# Nanobody mutations against a bacterial response regulatory domain-containing protein

The target is a bacterial response regulatory domain-containing protein, or possibly one domain of it: MDKAILCVDDEKSILDSLKGQLKRNLGHDFIIEQAEDAKEAMEVLEELMLEQDIQVVVIVSDWLMPDIKGDEFLTEVHARWPGIKKILLTGHANVDAVQRLTNNDSLYAMLQKPWQEDELINTIQSGL

The starting nanobody, numbered sequentially along its chain, is: EVQLVESGGGLVQAGGSLRLSCVASGITLGFHLTAWYRQPPGNERDWVATIVGGVTLYADSVKGRFTVSRDNAKNTLYLQMNSLEPEDTATYYCWDKAKRIWGQGTLVTVSS

All structures and binding changes described here are computed from modelled complexes rather than measured.

## H32D

The binder's His32, in CDR1, rests against the target's Tyr108 and Ala109. After H32D, predicted binding deteriorates, and the nanobody cannot be placed reliably. A short, charged aspartate is probably a poor substitute for a ring on this largely nonpolar surface. The starting sequence remains the working design.

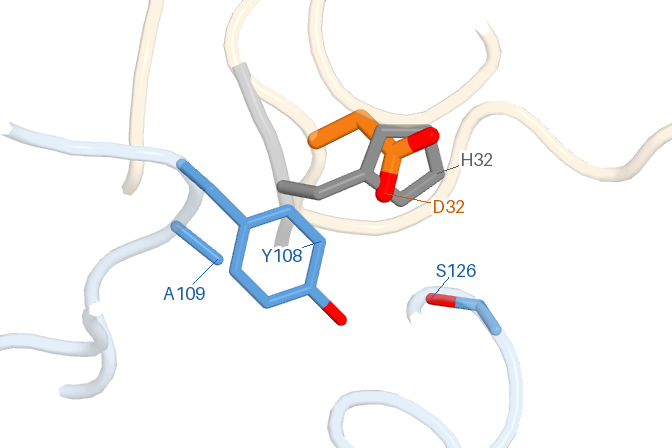
H32D near the target's Tyr108, Ala109 and Ser126, with the old side chain gray, the new one orange and target residues blue. Throughout, dashed lines are the polar contacts of just the one model drawn; the text goes by what most predictions agree on, which may be fewer bonds.

## G53F

Gly53, in CDR2, only grazes the target's Met110. Given G53F, the binder is predicted to bind much worse. No dependable complex emerges, perhaps because the ring has no room or the loop needs glycine's backbone freedom. The mutation is dropped.

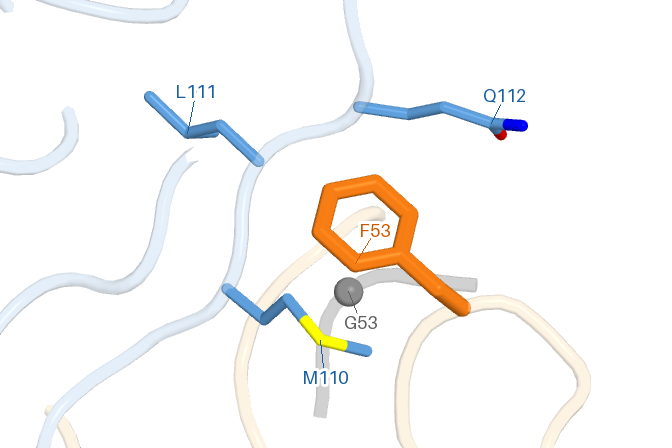
G53F beside the target's Met110, Leu111 and Gln112.

## F31Y

Phe31, in CDR1, forms a main-chain hydrogen bond with the target's Met110 and lies against Leu111 and Glu119. The prediction for F31Y is a large impairment, with the binding mode left uncertain. Tyrosine adds only a hydroxyl, which may be crowded or partly buried without a partner. Phe31 stays.

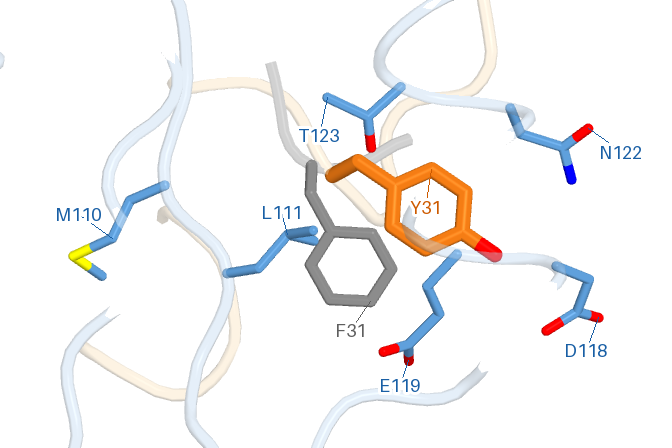
F31Y with the target's Met110, Leu111, Glu119 and neighboring residues.

## L57P

Leu57, in CDR2, leans on Gln99 and Thr102 in a target helix. In the L57P variant, the modelled hold on the target is weaker, and no trustworthy arrangement is found. Proline lacks leucine's reach and restricts the backbone, and either could explain the loss. The working design is unchanged.

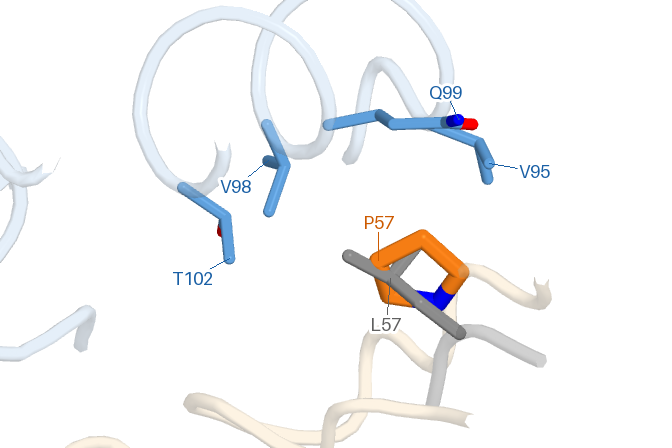
L57P facing the target's Val95, Val98, Gln99 and Thr102.

## L33G

Leu33, in CDR1, touches the target's Thr102 and makes a main-chain hydrogen bond with Tyr108. Evaluated computationally, L33G hurts binding and is not kept.

The main-chain bond survives, but the Thr102 contact disappears. In CDR3, the binder's Lys97 also loses its contact with the target's Leu107 and its bond to the Asp105 backbone, while the binder's Lys99 releases the backbone of Leu128. The leucine side chain thus seems to help seat the wider interface.

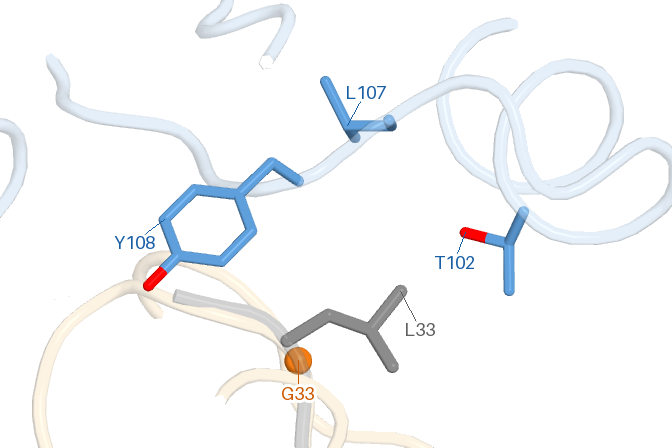
L33G near the target's Thr102, Leu107 and Tyr108.

## T28V

Thr28, in CDR1, hydrogen-bonds through its backbone to the target's Ser126. Predicted binding deteriorates sharply after T28V, and the complex is no longer well defined. Valine is similar in size and could in principle make the same bond, so the contacts do not explain this result. The threonine hydroxyl may support the loop's shape, and Thr28 is retained.

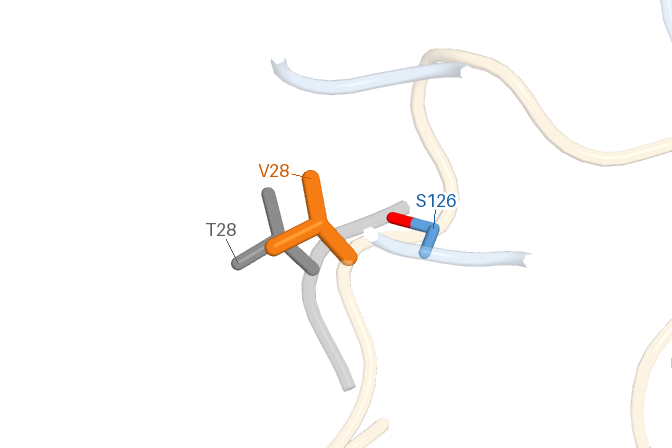
T28V near the target's Ser126, with the variant overlaid on the earlier design's pose.

## V52M and A98E

Val52, in CDR2, sits against the target's Leu107 and Ala109, while Ala98, in CDR3, meets Tyr108 and Ser126. With V52M and A98E together, the binder is expected to bind far worse, and its position becomes uncertain. Methionine may overfill the valine's space, or glutamate may be costly to bury, but the two effects cannot be separated. Neither mutation is adopted.

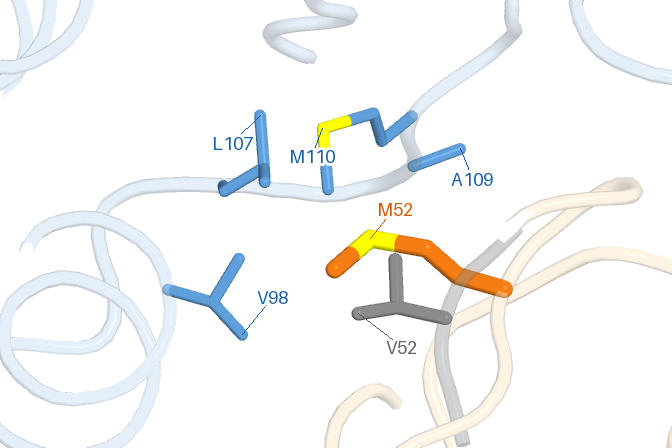
V52M among the target's Val98, Leu107, Ala109 and Met110.

## H32W and K99V

His32 lies on the target's Tyr108 and Ala109, and Lys99, in CDR3, hydrogen-bonds to the backbone of the target's Leu128. H32W with K99V is a predicted major impairment, yielding no convincing complex. Tryptophan may be too bulky, and valine has no side-chain donor for a hydrogen bond, but either mutation could be responsible. Both are discarded.

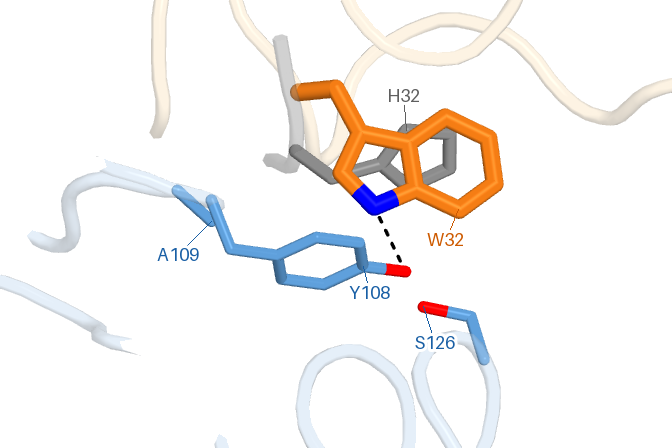
H32W beside the target's Tyr108, Ala109 and Ser126.

## A98K

The binder's Ala98 presents its methyl group to the target's Tyr108 and Ser126. In the A98K variant, the predicted hold is much weaker, with no settled binding mode. Both charged residues tried here accompany large losses, although glutamate was not tested alone, which suggests a site too enclosed for a charge. Ala98 stays.

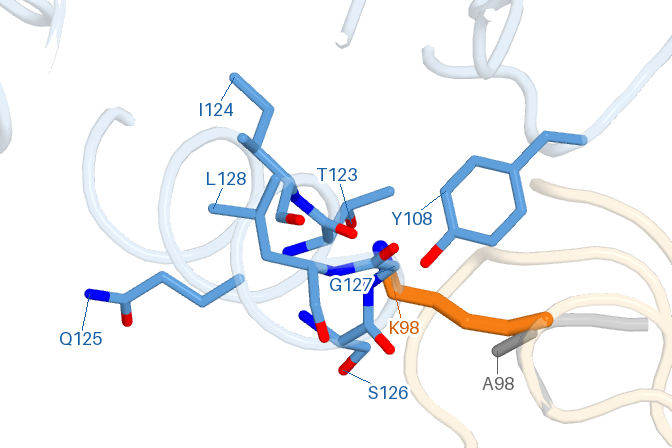
A98K near the target's Tyr108 and Thr123 through Leu128, with the variant overlaid on the earlier design's pose.

## K97R

Lys97, in CDR3, forms a salt bridge with the target's Asp105, bonds to that residue's backbone, and lies along Leu107 and Tyr108. In the calculation, K97R hurts binding, so lysine is kept.

Arginine preserves both polar interactions and touches Asp105 and Tyr108, but it loses Leu107. Positive charge alone appears insufficient, and lysine's narrower tip may fit this target loop better.

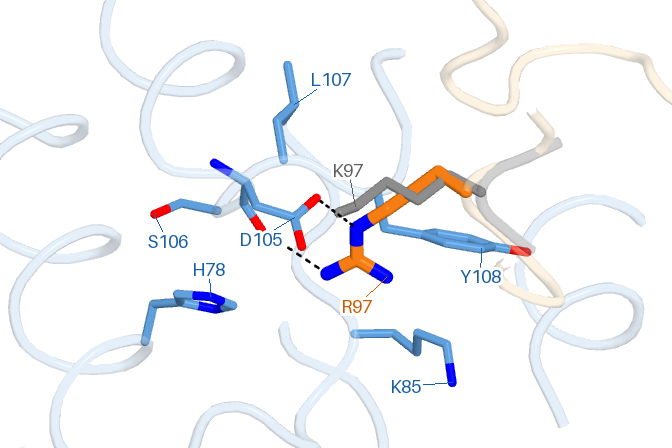
K97R at the target loop from Asp105 to Tyr108, with His78 and Lys85 also drawn.

## F31M

Phe31 pairs its backbone with the target's Met110 and covers Leu111 and Glu119. After F31M, predicted binding improves, and this variant becomes the working design.

Methionine keeps the same contacts, while the binder's His32 loses touch with the target's Ala109, so the contacts offer no clear reason for the gain. A flexible nonpolar chain may simply settle more easily in this version of the interface.

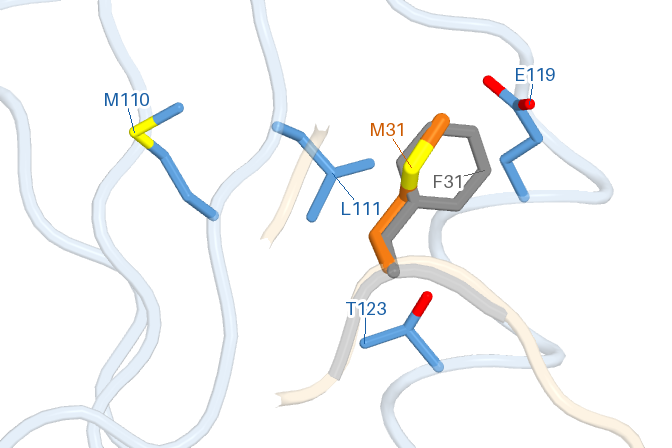
F31M with the target's Met110, Leu111, Glu119 and Thr123.

## G53H

The binder's Gly53 makes only marginal contact with the target's Met110. Given G53H, the binder is expected to bind much worse, and it has no reliable placement. A polar ring fares as poorly as the nonpolar one, pointing to size or backbone geometry as the problem. Glycine is retained.

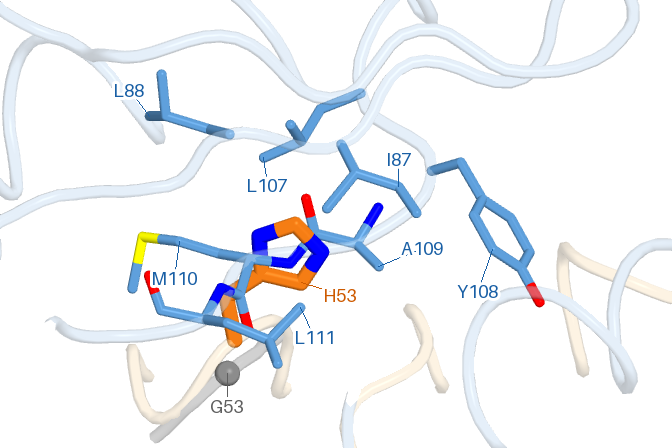
G53H near the target's Ile87, Leu88 and Leu107 through Leu111, with the variant overlaid on the earlier design's pose.

## A98M and R100N

In CDR3, Ala98 touches the target's Tyr108 and Ser126, and Arg100 forms a salt bridge with Asp105. A98M with R100N is a predicted improvement, and both mutations join Met31 in the working design.

The binder's Met98 keeps alanine's partners, extends to the target's Lys85, Ile87 and Gly127, and hydrogen-bonds to Lys85 through its backbone. Asn100 makes no lasting contact. Elsewhere in the binder, His32 leaves the target's Tyr108 to touch and hydrogen-bond with Ser126, Leu33 gains Leu107, and Lys99 loses its bond to Leu128.

A long, uncharged chain plausibly fills space that alanine leaves empty, without the burial cost of lysine or glutamate. Neither mutation is tested alone, however, so the credit belongs to the pair.

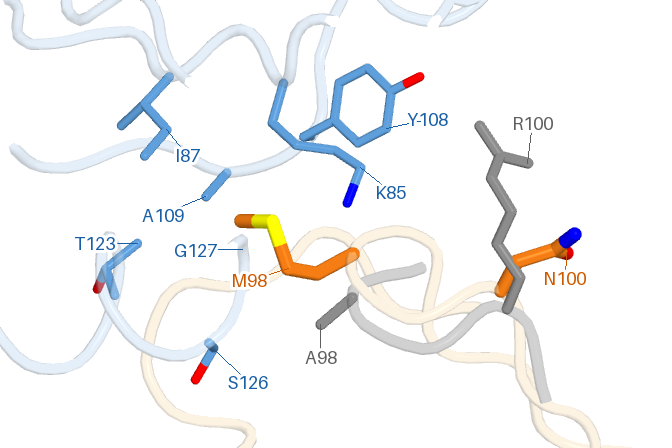
The A98M and R100N design near the target's Lys85, Ile87, Tyr108, Ser126 and Gly127.

## T28S and K97N

The binder's Thr28 now only brushes the target's Ser126. Lys97 bonds to the backbones of the target's Asp105 and Leu107, rests on both and on Tyr108, and keeps its salt bridge. With T28S and K97N, the modelled hold is weaker, and neither is carried forward.

Ser28 has no steady contact. Asn97 retains the Leu107 bond and the Tyr108 contact but loses Asp105 entirely. The binder's Met31 gains the target's Thr123, while His32 no longer rests on Ser126. The shorter, neutral asparagine is a plausible cause, though serine may contribute.

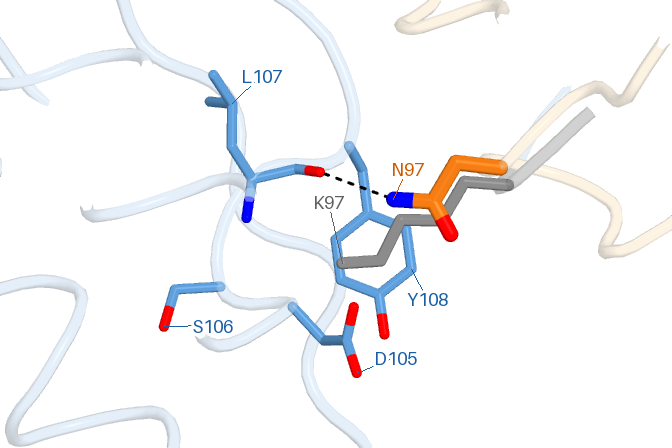
K97N beside the target's Asp105, Ser106, Leu107 and Tyr108.

## K97L

The binder's Lys97 engages the target loop from Asp105 to Tyr108 through charge, hydrogen bonds and packing. Evaluated computationally, K97L hurts binding severely and leaves no credible complex. Leucine can pack but offers neither a charge nor a side-chain donor. Together with arginine and asparagine, it suggests that this loop favors lysine's particular combination of reach, slimness and charge. Lys97 stays.

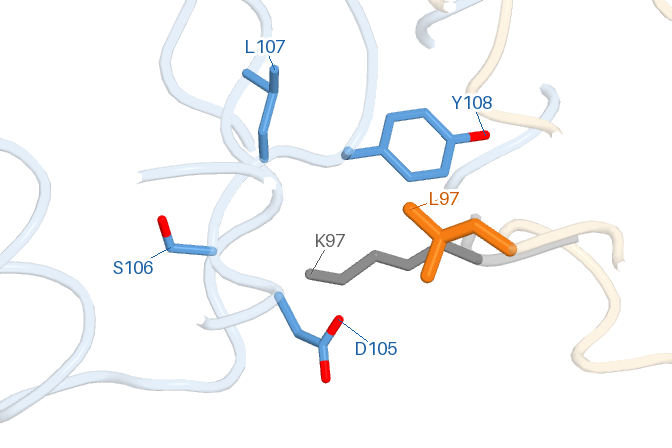
K97L against the target loop from Asp105 to Tyr108.

## G53S

Gly53 of the binder sits at the edge of contact with the target's Met110. Predicted binding deteriorates greatly after G53S, again without a defined pose. Since even a small side chain is poorly tolerated, the position probably has almost no clearance or needs a backbone conformation that favors glycine. The mutation is dropped.

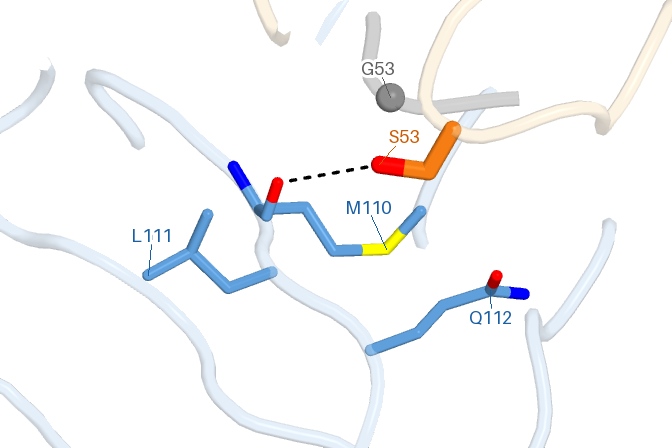
G53S near the target's Met110, Leu111 and Gln112.

## M31F

The binder's Met31 keeps its main-chain bond with the target's Met110, but its side chain now touches only Leu111. Given M31F, which restores the starting residue, the binder is predicted to bind better, and the variant becomes the working design.

Phenylalanine reaches both Leu111 and Glu119. The binder's Lys99 gains contact with the target's Ser126, while Leu33 loses Thr102. The preference at position 31 has therefore reversed: methionine is favored alongside Ala98 and Arg100, and phenylalanine alongside Met98 and Asn100. The altered CDR3 may seat the nanobody in a way that better suits the ring.

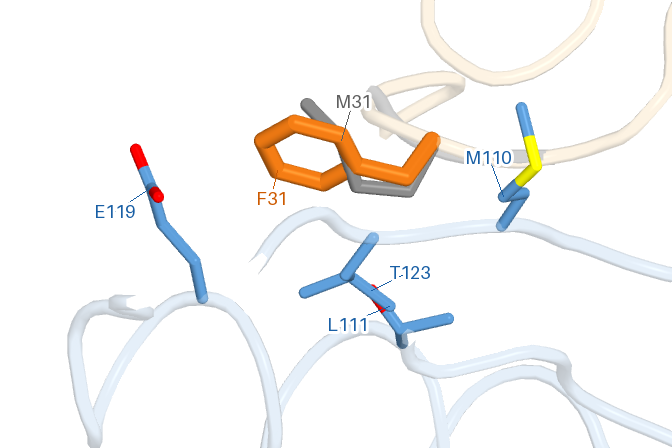
M31F with the target's Met110, Leu111, Glu119 and Thr123.

## I27V

Ile27, in CDR1, has only slight contact with the target's Ser126. I27V is predicted to be a wash, so the working design keeps isoleucine.

Valine is equally peripheral, and the binder's Leu57 picks up the target's Val98 with no evident benefit. Removing one carbon at the rim of the interface seems to matter little.

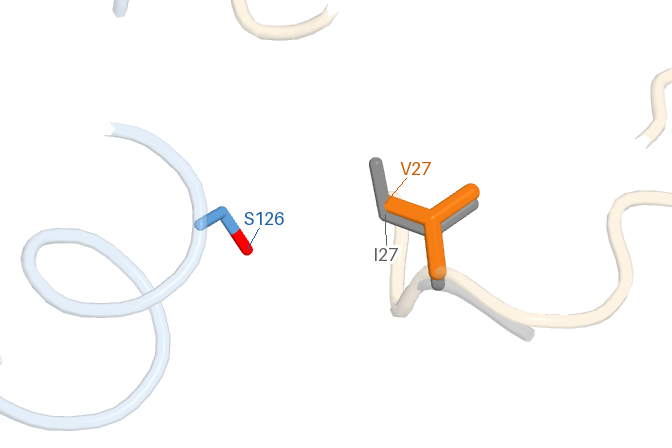
I27V near the target's Ser126.

## The resulting nanobody

The best design differs from the start only by A98M and R100N. It is predicted to bind far better, and its interface is modelled with confidence.

Its sequence is: EVQLVESGGGLVQAGGSLRLSCVASGITLGFHLTAWYRQPPGNERDWVATIVGGVTLYADSVKGRFTVSRDNAKNTLYLQMNSLEPEDTATYYCWDKMKNIWGQGTLVTVSS

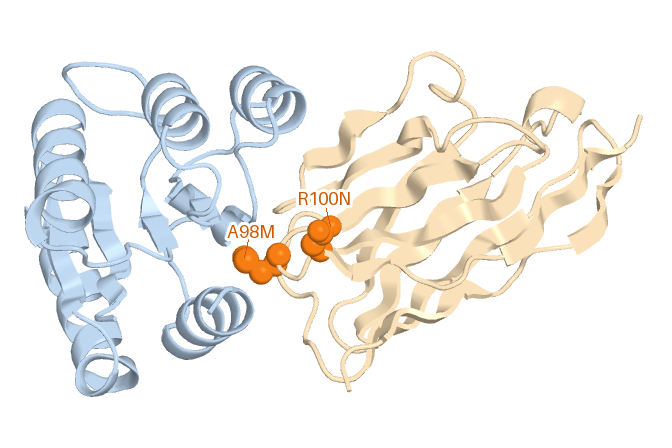
The whole final complex, with the target pale blue, the binder pale orange and the side chains that differ from the start as orange spheres.

## What the target wants from a binder

The predictions favor a binder that pairs its backbone with the target's Tyr108 and Met110, through positions 33 and 31, and covers the surrounding surface with nonpolar side chains. Leucine suits position 33, against the target's Leu107 and Tyr108. Position 31 favors phenylalanine or methionine over Leu111, depending on the rest of the interface, and His32 can hydrogen-bond to the target's Ser126. In CDR2, Val52, Val55 and Leu57 extend the coverage from the target's Ala109 and Met110 to the helix bearing Val98, Gln99 and Thr102, although Val55 is never varied.

In CDR3, the predictions favor lysine at position 97, where it bonds to the backbone of the target's Asp105 and Leu107. They also favor a long, uncharged methionine at position 98, reaching the target's Lys85 and Ile87, at least when paired with Asn100. The binder's Lys99 adds a bond to the target's Ser126 backbone, while the original salt bridge from Arg100 appears dispensable in this combination.

The changes to avoid, by these predictions, are a side chain at binder position 53, a charge at 98, replacement of Lys97, aspartate at 32, glycine at 33 and proline at 57. Even the conservative-looking F31Y and T28V carry large predicted costs. Finally, the reversal at position 31 shows that a residue chosen early is worth testing again once another part of the interface has changed.